Target, a GyrI-like domain-containing protein from the Terrabacteria group: MEFGEANVEVKSIPEMYVAYLRHIGPYAGDTALFARLFGQLFSWAGPRGLLGPDTKVVSIYQDDPGITDEERLRVDAAITVPVGTPAEGEIGTRTVPAGTYAVGHFEILPHQYSEIWQTMMGQWLPESGYQCSDGPCLEVYLNKAGDDPESTHIVELCIPVKPL
Starting nanobody, the first baseline: DVQLVESGGGVVQPGGSLRLSCVASGYLYYAWLIGWYRQAPGKEREKVAHITLFRDIDYADSAKGRFTISRDESKNTVYLQMNSLRPEDTAAYYCRAIIFISLESYWGQGTLVTVSS

Predicted starting complex, target first:
Amino acid sequence: MEFGEANVEVKSIPEMYVAYLRHIGPYAGDTALFARLFGQLFSWAGPRGLLGPDTKVVSIYQDDPGITDEERLRVDAAITVPVGTPAEGEIGTRTVPAGTYAVGHFEILPHQYSEIWQTMMGQWLPESGYQCSDGPCLEVYLNKAGDDPESTHIVELCIPVKPL
Amino acid sequence: DVQLVESGGGVVQPGGSLRLSCVASGYLYYAWLIGWYRQAPGKEREKVAHITLFRDIDYADSAKGRFTISRDESKNTVYLQMNSLRPEDTAAYYCRAIIFISLESYWGQGTLVTVSS
């Protein structure tokens, strides 16, 4: 497992205000689902002038799949937007609170997302001196125009943590 | 229908300019990345320029300083302004859209650029 020694740093992440689309139900391995959610979100945001160089693109995992029935799992496809951006139709808005997170940096193929989450949750976290705290897990997408689009996603996985 | 339609190619003398247009079907305009690629006869297709939805831009070395990629949201169009054209820029130019997460690619049919005296 090449991901067992991924760069992981515990740090504070500031509060984010997001616009999001929520999916309830199974999502693991469903690349087409995520592509559709983000495509819909971007198509909504673009004409409204909400996409720019400072926009963060994030998946927000509200539930622990080890505890919550798969049919009730919630994931949000989200972008950061200015505070005060109104909700509209299926697009919600909310604050993601500031918090302390274990942040792992990964470069992966699209089918490897489950593997890197297992690395963070199953390998790094148990030996880290931290435990999960309340709050959602985050998946932050970092690719730039210069990255090879056929190679990898550059992603940070964020687990909310507190000391054991 | 989902498609990308290129236009603006033609024959031009060395030192000349052309502007290529790529008109994207609705949601393809909001793909994560739209780019221009080119393929000269007998060569592999190569990147010329990329622009993301978030205005992050990257150029191949051969294009830097001579080509400018841009977006016009009112027309769902991505442009490639090509200045100071050289014979080695002769190629079919293709627009490409790359979908977020899946990395699926959609390609246009291409537009020909010929730079010759």

Residues were numbered sequentially along each chain. Every structure and every binding effect described here came from a model, and none was confirmed by experiment.

The target site had three parts. One was a greasy patch, built from F34, F38 and F42 on helices, V57 and Y141 on strands, and nearby L51. The second was a polar loop around K144, A145 and G146. The third, close by, was P149 and the acidic E150. In the starting model, the binder's CDR1 residue Y30 lay against F42, S43, G46 and P47. From CDR2, L53 and F54 covered F42 and L51, while H50 and D56 used their side chains to hydrogen-bond the backbone of A145. From CDR3, F100 and I101 filled the greasy patch and R96 formed a salt bridge with E150.

### Mutant 1: L53P and F100L

This mutant changed L53 in CDR2 and F100 in CDR3. It was predicted to be strongly harmful, so the baseline stayed as it was. L53 had touched target F42 and L51; P53 kept only F42. F100 had met F38, F42, V57 and Y141, and L100 held just F38 and Y141. Leucine is smaller than phenylalanine and lacks its ring, which probably left the patch less well filled, though the two mutations were not separated.

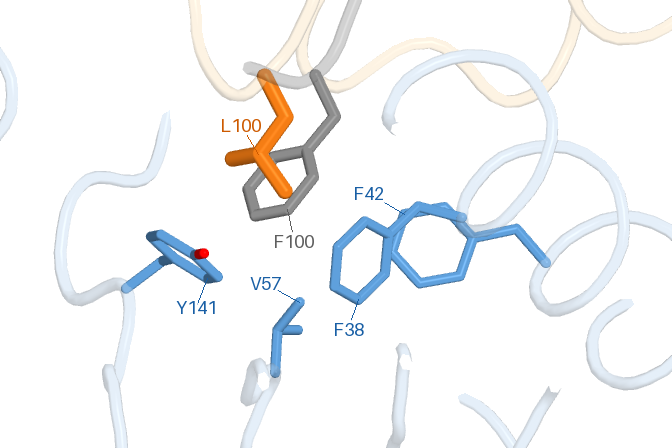
F100L in close-up, with the old side chain in gray, the new one in orange and target residues F38, F42, V57 and Y141 in blue. The close-ups each come from a single predicted structure, whose polar contacts are dashed; the text goes by what most predictions agree on, which may be fewer bonds.

### Mutant 2: Y30W and L53I

Here the mutations fell on Y30 in CDR1 and L53 in CDR2. The mutant was a better predicted binder and became the new baseline. W30 kept all of Y30's neighbors, F42, S43, G46 and P47, and added L51. I53 held the same two residues as L53 had, F42 and L51. Tryptophan's larger aromatic surface may have helped on this mostly nonpolar ground, but the pair was only tried together.

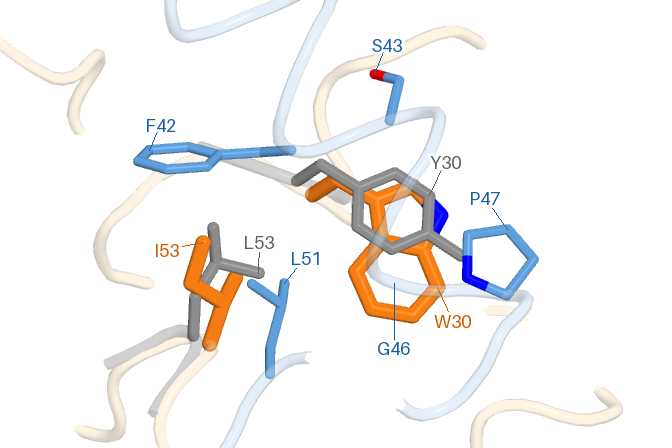
Y30W and L53I beside target residues F42, S43, G46, P47 and L51.

### Mutant 3: W30F and T52V

W30 was exchanged for another aromatic, and T52, a CDR2 residue resting on target A145, for valine. By the model, this mutant was far less likely to bind, and the baseline was kept. The model could not place the mutant reliably, so there were no new contacts to compare. The smaller ring of F30 may have covered less of the F42 to L51 surface; the share owed to T52V is unknown.

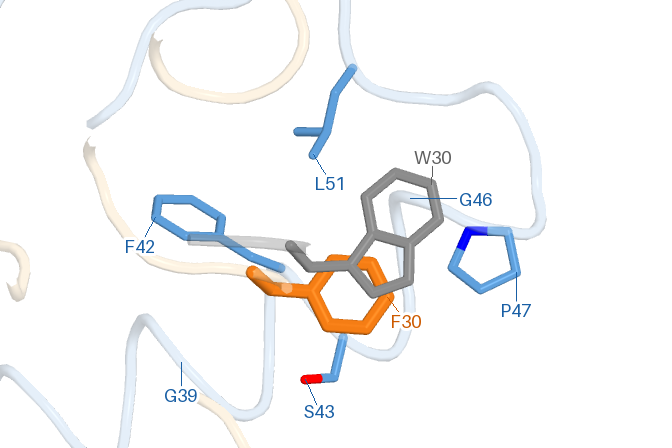
W30F in close-up, with target residues G39, F42, S43, G46, P47 and L51.

### Mutant 4: I53L and D56E

Both mutations sat in CDR2: I53 returned to leucine, and D56 became the longer acid. Predicted affinity decreased sharply, and the baseline did not move. L53 still touched F42 and L51. E56 kept the side-chain hydrogen bond to the A145 backbone but lost its packing against K144 and A145, and H50 also lost its packing on A145. Glutamate has the same charge as aspartate, so its extra length may have been the poorer fit. These contacts only partly account for so large a drop.

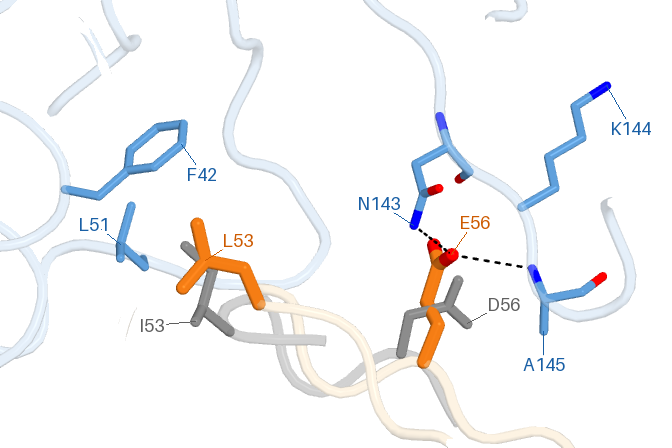
D56E and I53L near target residues F42, L51, N143, K144 and A145.

### Mutant 5: D58Y and R96H

D58 in CDR2 became tyrosine and R96 in CDR3 became histidine. The mutant ranked far lower than the baseline, which was retained. D58 had rested on A145 and G146, whereas Y58 found no lasting partner. H96 still touched E150 but lost the salt bridge, and H50 lost its contacts with A145 and P149. Binder residues Y37 and K47 made new polar links to E150, evidently without making up the loss. Histidine is a weaker positive partner than arginine, a likely part of the cost.

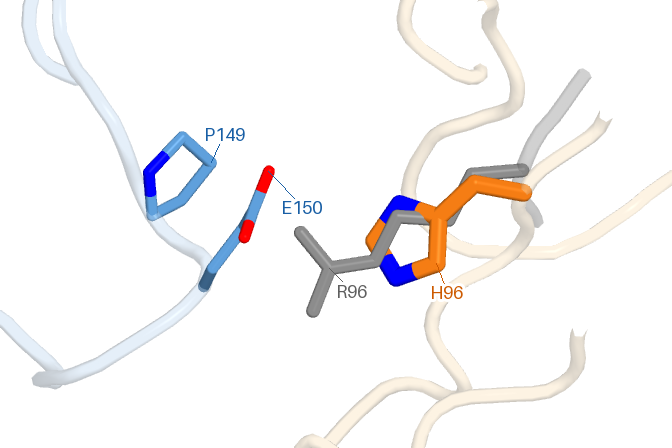
R96H in close-up, with target residues P149 and E150.

### Mutant 6: I53T and R96G

I53 was swapped for a polar residue, and R96 for one with no side chain. This was predicted to be highly damaging, and the baseline carried on. No reliable placement came out of the model. In the baseline, I53 had lain on F42 and L51, and R96 had paired with E150. Threonine is less greasy than isoleucine, and glycine cannot carry a charge, so both anchors were probably weakened.

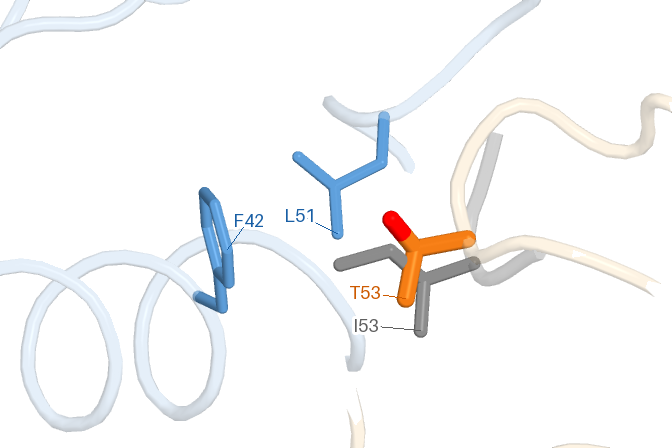
I53T laid onto the earlier design's pose, with target residues F42 and L51.

### Mutant 7: L33V and I57R

L33 in CDR1 and I57 in CDR2 each grazed A145 in the baseline. Changing both gave a much poorer predicted binder, and the baseline stood. V33 moved onto P149, while R57 made no lasting contact. Around them, H50 lost its hydrogen bond and packing at A145, and T52 let go of A145 too. The long, charged arginine may have disturbed this small contact area, but V33 could have contributed.

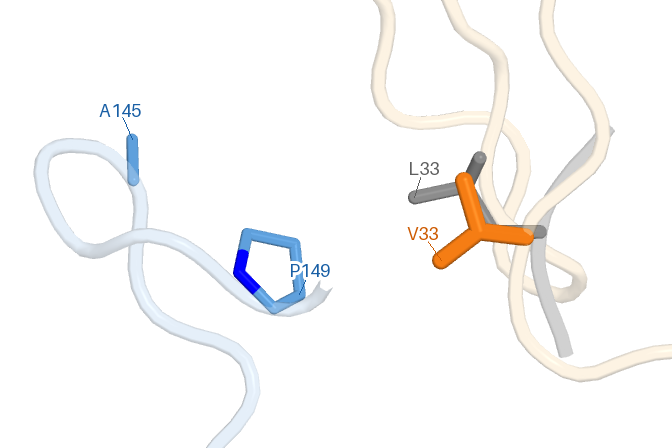
L33V in close-up, with target residues A145 and P149.

### Mutant 8: H50W and D58L

Two CDR2 residues facing the A145 loop were changed. The mutant ranked lower, though without the collapse of some others, and was not carried forward. H50 had touched A145 and P149 and hydrogen-bonded the A145 backbone; W50 kept only P149. L58 stayed on A145 but gave up G146. Tryptophan was larger yet did not replace the histidine's hydrogen bond, a plausible reason for the decline.

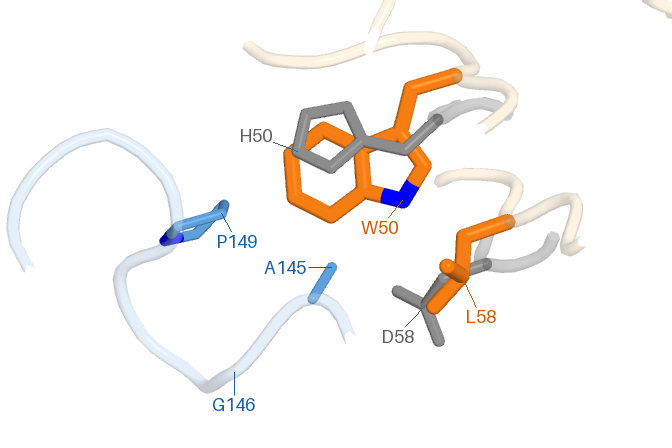
H50W and D58L near target residues A145, G146 and P149.

### Mutant 9: I57T and L103G

I57 in CDR2 became threonine, and L103 in CDR3 became glycine. The mutant was predicted to be helpful and took over as the baseline. T57 grazed A145 just as I57 had. G103 gave up the contact L103 had made with H153 and only skimmed P149 and E150. Elsewhere W32 gained F42 and V57, while H50, F54 and D56 each lost a contact. The contacts do not clearly explain the gain, nor show which mutation supplied it.

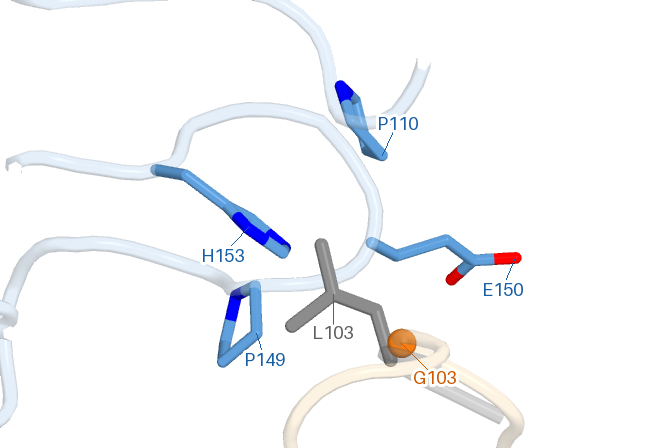
L103G in close-up, with target residues P110, P149, E150 and H153.

### Mutant 10: W30L and T52S

W30 gave way to a non-aromatic residue and T52 to a slightly smaller polar one. The model made this mutant less likely to bind, and the baseline remained. W30 had covered F42, S43, G46, P47 and L51; L30 kept S43 alone. S52 touched A145 only lightly, where T52 had packed firmly. Loss of the broad aromatic surface is the likelier reason, although both contacts shrank.

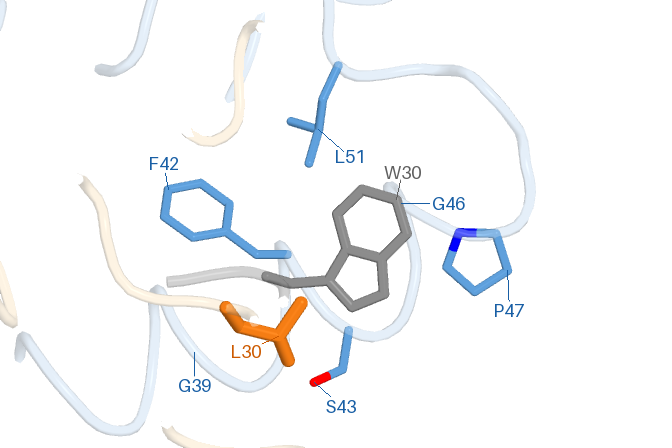
W30L in close-up, with target residues G39, F42, S43, G46, P47 and L51.

### Mutant 11: I53V and F54S

Neighboring CDR2 residues were both cut down in size. Predicted affinity fell heavily, and the baseline was unchanged. The model gave no dependable pose. Before the change, I53 had met F42 and L51, and F54 had spread over L51, G52, T55 and V57. Serine is small and polar, so it probably could not stand in for the phenylalanine; what the mild I53V did on its own cannot be told.

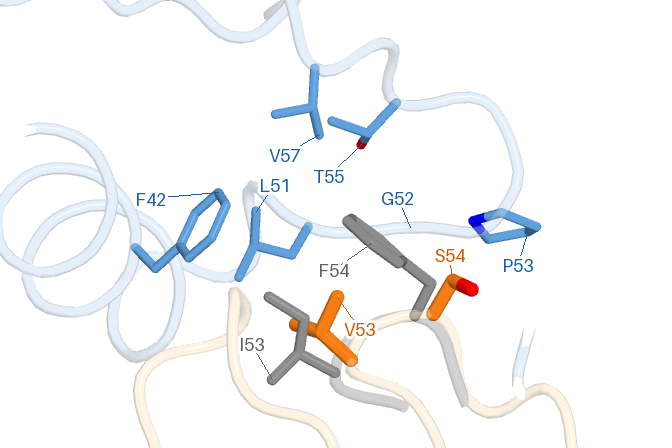
F54S and I53V laid onto the earlier design's pose, with target residues F42, L51, G52, P53, T55 and V57.

### Mutant 12: G26L and I101F

G26, at the CDR1 end, had no lasting contact with the target; I101 in CDR3 sat on F34 and Y141. With both replaced, the mutant ranked higher and became the baseline. F101 reached T31, F34, A35, Y113, Y141 and H153, and its backbone hydrogen-bonded H153. L26 merely brushed P47. The larger aromatic ring probably filled the patch better, though G26L was never tested apart from it.

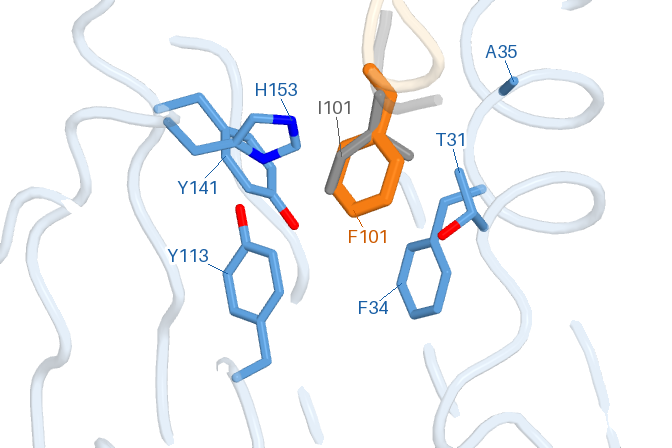
I101F in close-up, with target residues T31, F34, A35, Y113, Y141 and H153.

### Mutant 13: Y27N and F100K

Y27 in CDR1 had brushed S43, and F100 had been set among F38, F42, V57 and Y141. Turning them into asparagine and lysine was predicted to be severely harmful, so the baseline held. The mutant could not be placed with confidence. A charged lysine is a poor match for such greasy surroundings, which is the likeliest reason, with Y27N's part unresolved.

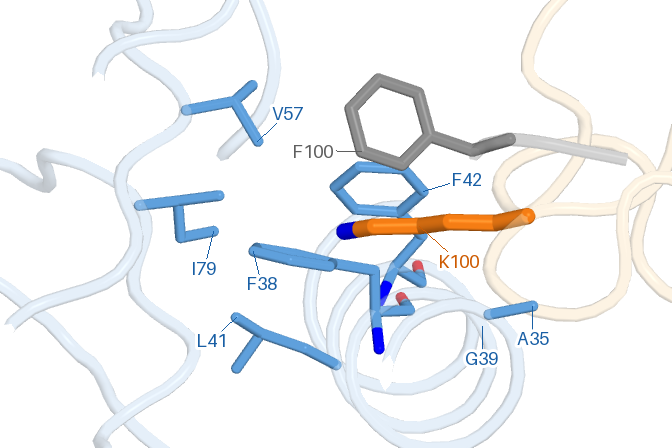
F100K laid onto the earlier design's pose, with target residues A35, F38, G39, L41, F42, V57 and I79.

### Mutant 14: F54G and D58E

F54 lost its side chain, and D58 became the longer acid. This was a far poorer predicted binder, and the baseline was kept. F54 had covered F42, L51, G52, T55 and V57; G54 only skimmed G52 and P53. E58 exchanged D58's packing on A145 and G146 for a light touch on K144, and D56 lost its hydrogen bond to A145. The missing aromatic ring probably cost most, but the A145 side had loosened as well.

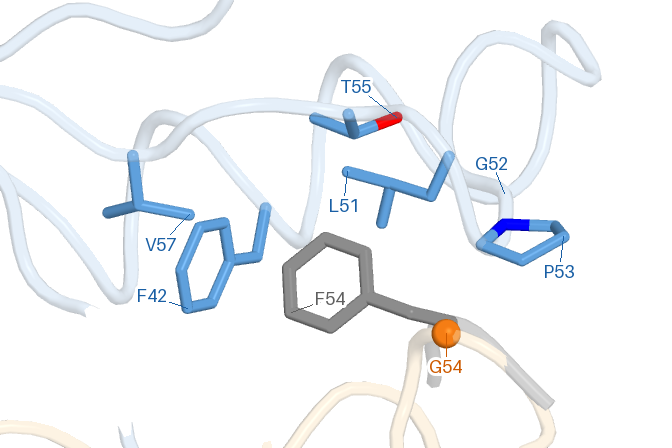
F54G in close-up, with target residues F42, L51, G52, P53, T55 and V57.

### Mutant 15: L33I and T52N

L33 and T52, both beside A145, received close substitutes. The pair was predicted to be harmless, with a rank about equal to the baseline's, and was not adopted. I33 sat more firmly on A145 than L33 had, while N52 touched K144 and A145 only lightly. The R96 salt bridge with E150 was also missing from this model, so a gain at position 33 may have offset losses elsewhere.

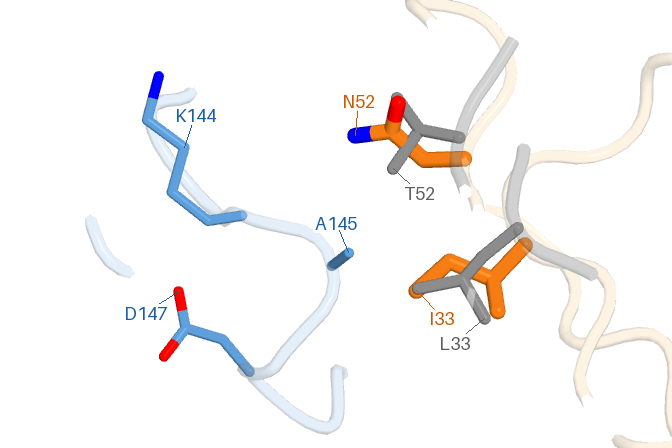
L33I and T52N near target residues K144, A145 and D147.

### Mutant 16: F100P and G103R

Both mutations were in CDR3. The mutant ranked below the baseline, which again was retained. P100 kept F42 but lost F38, V57 and Y141. R103 skimmed T31 and E150, little more than G103's light touch on E150. Proline has no aromatic ring to fill the patch, the probable weakness here, though G103R cannot be cleared.

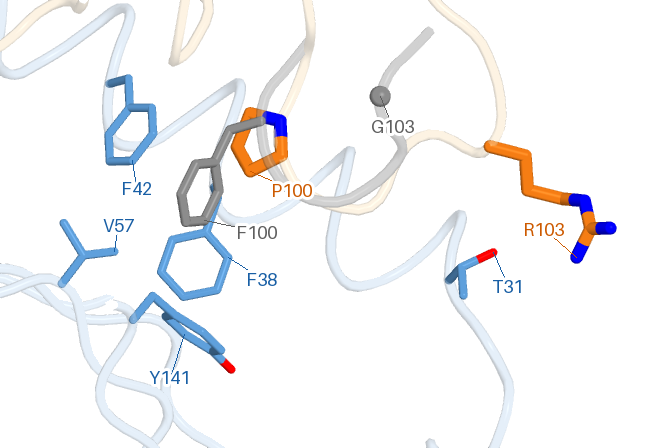
F100P and G103R near target residues T31, F38, F42, V57 and Y141.

### The best design

The overall best was the baseline set by G26L and I101F, which also carried Y30W, L53I, I57T and L103G. It was predicted to bind far better than the starting nanobody.

Best design: DVQLVESGGGVVQPGGSLRLSCVASLYLYWAWLIGWYRQAPGKEREKVAHITIFRDTDYADSAKGRFTISRDESKNTVYLQMNSLRPEDTAAYYCRAIIFFSGESYWGQGTLVTVSS

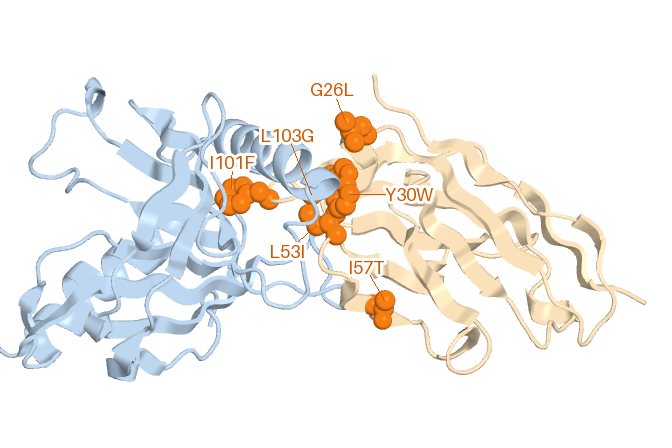
The whole final complex, with the target in pale blue, the binder in pale orange and the side chains that differ from the start as orange spheres.

### What this target wants from a binder

The predictions favored large aromatic side chains over the greasy patch. Position 100 called for phenylalanine: leucine, lysine and proline all came in mutants that ranked lower. Position 101 also did well with phenylalanine, and position 30 with tryptophan, where phenylalanine and leucine fared worse. F54 appeared to matter too, since serine and glycine there accompanied large drops. At position 53, isoleucine was the best supported choice, but every test of it included a second mutation.

Around A145, the predictions favored compact polar side chains: H50 and D56 for hydrogen bonding, and D58 for close packing. Tyrosine, leucine and glutamate at 58 all appeared in poorer mutants, none tested alone. T52 seemed more forgiving, as asparagine was tolerated alongside L33I. Near E150, an arginine at 96 looked worth keeping, although one mutant held its rank without the salt bridge.

Position 57 accepted threonine but not, it seems, arginine, and position 103 accepted glycine; both readings come from paired mutations. W32 and I98 touched the target but were never changed, so their importance remains open. The things to avoid were polar, charged or undersized replacements in the greasy patch, and bulky or lengthened ones beside A145.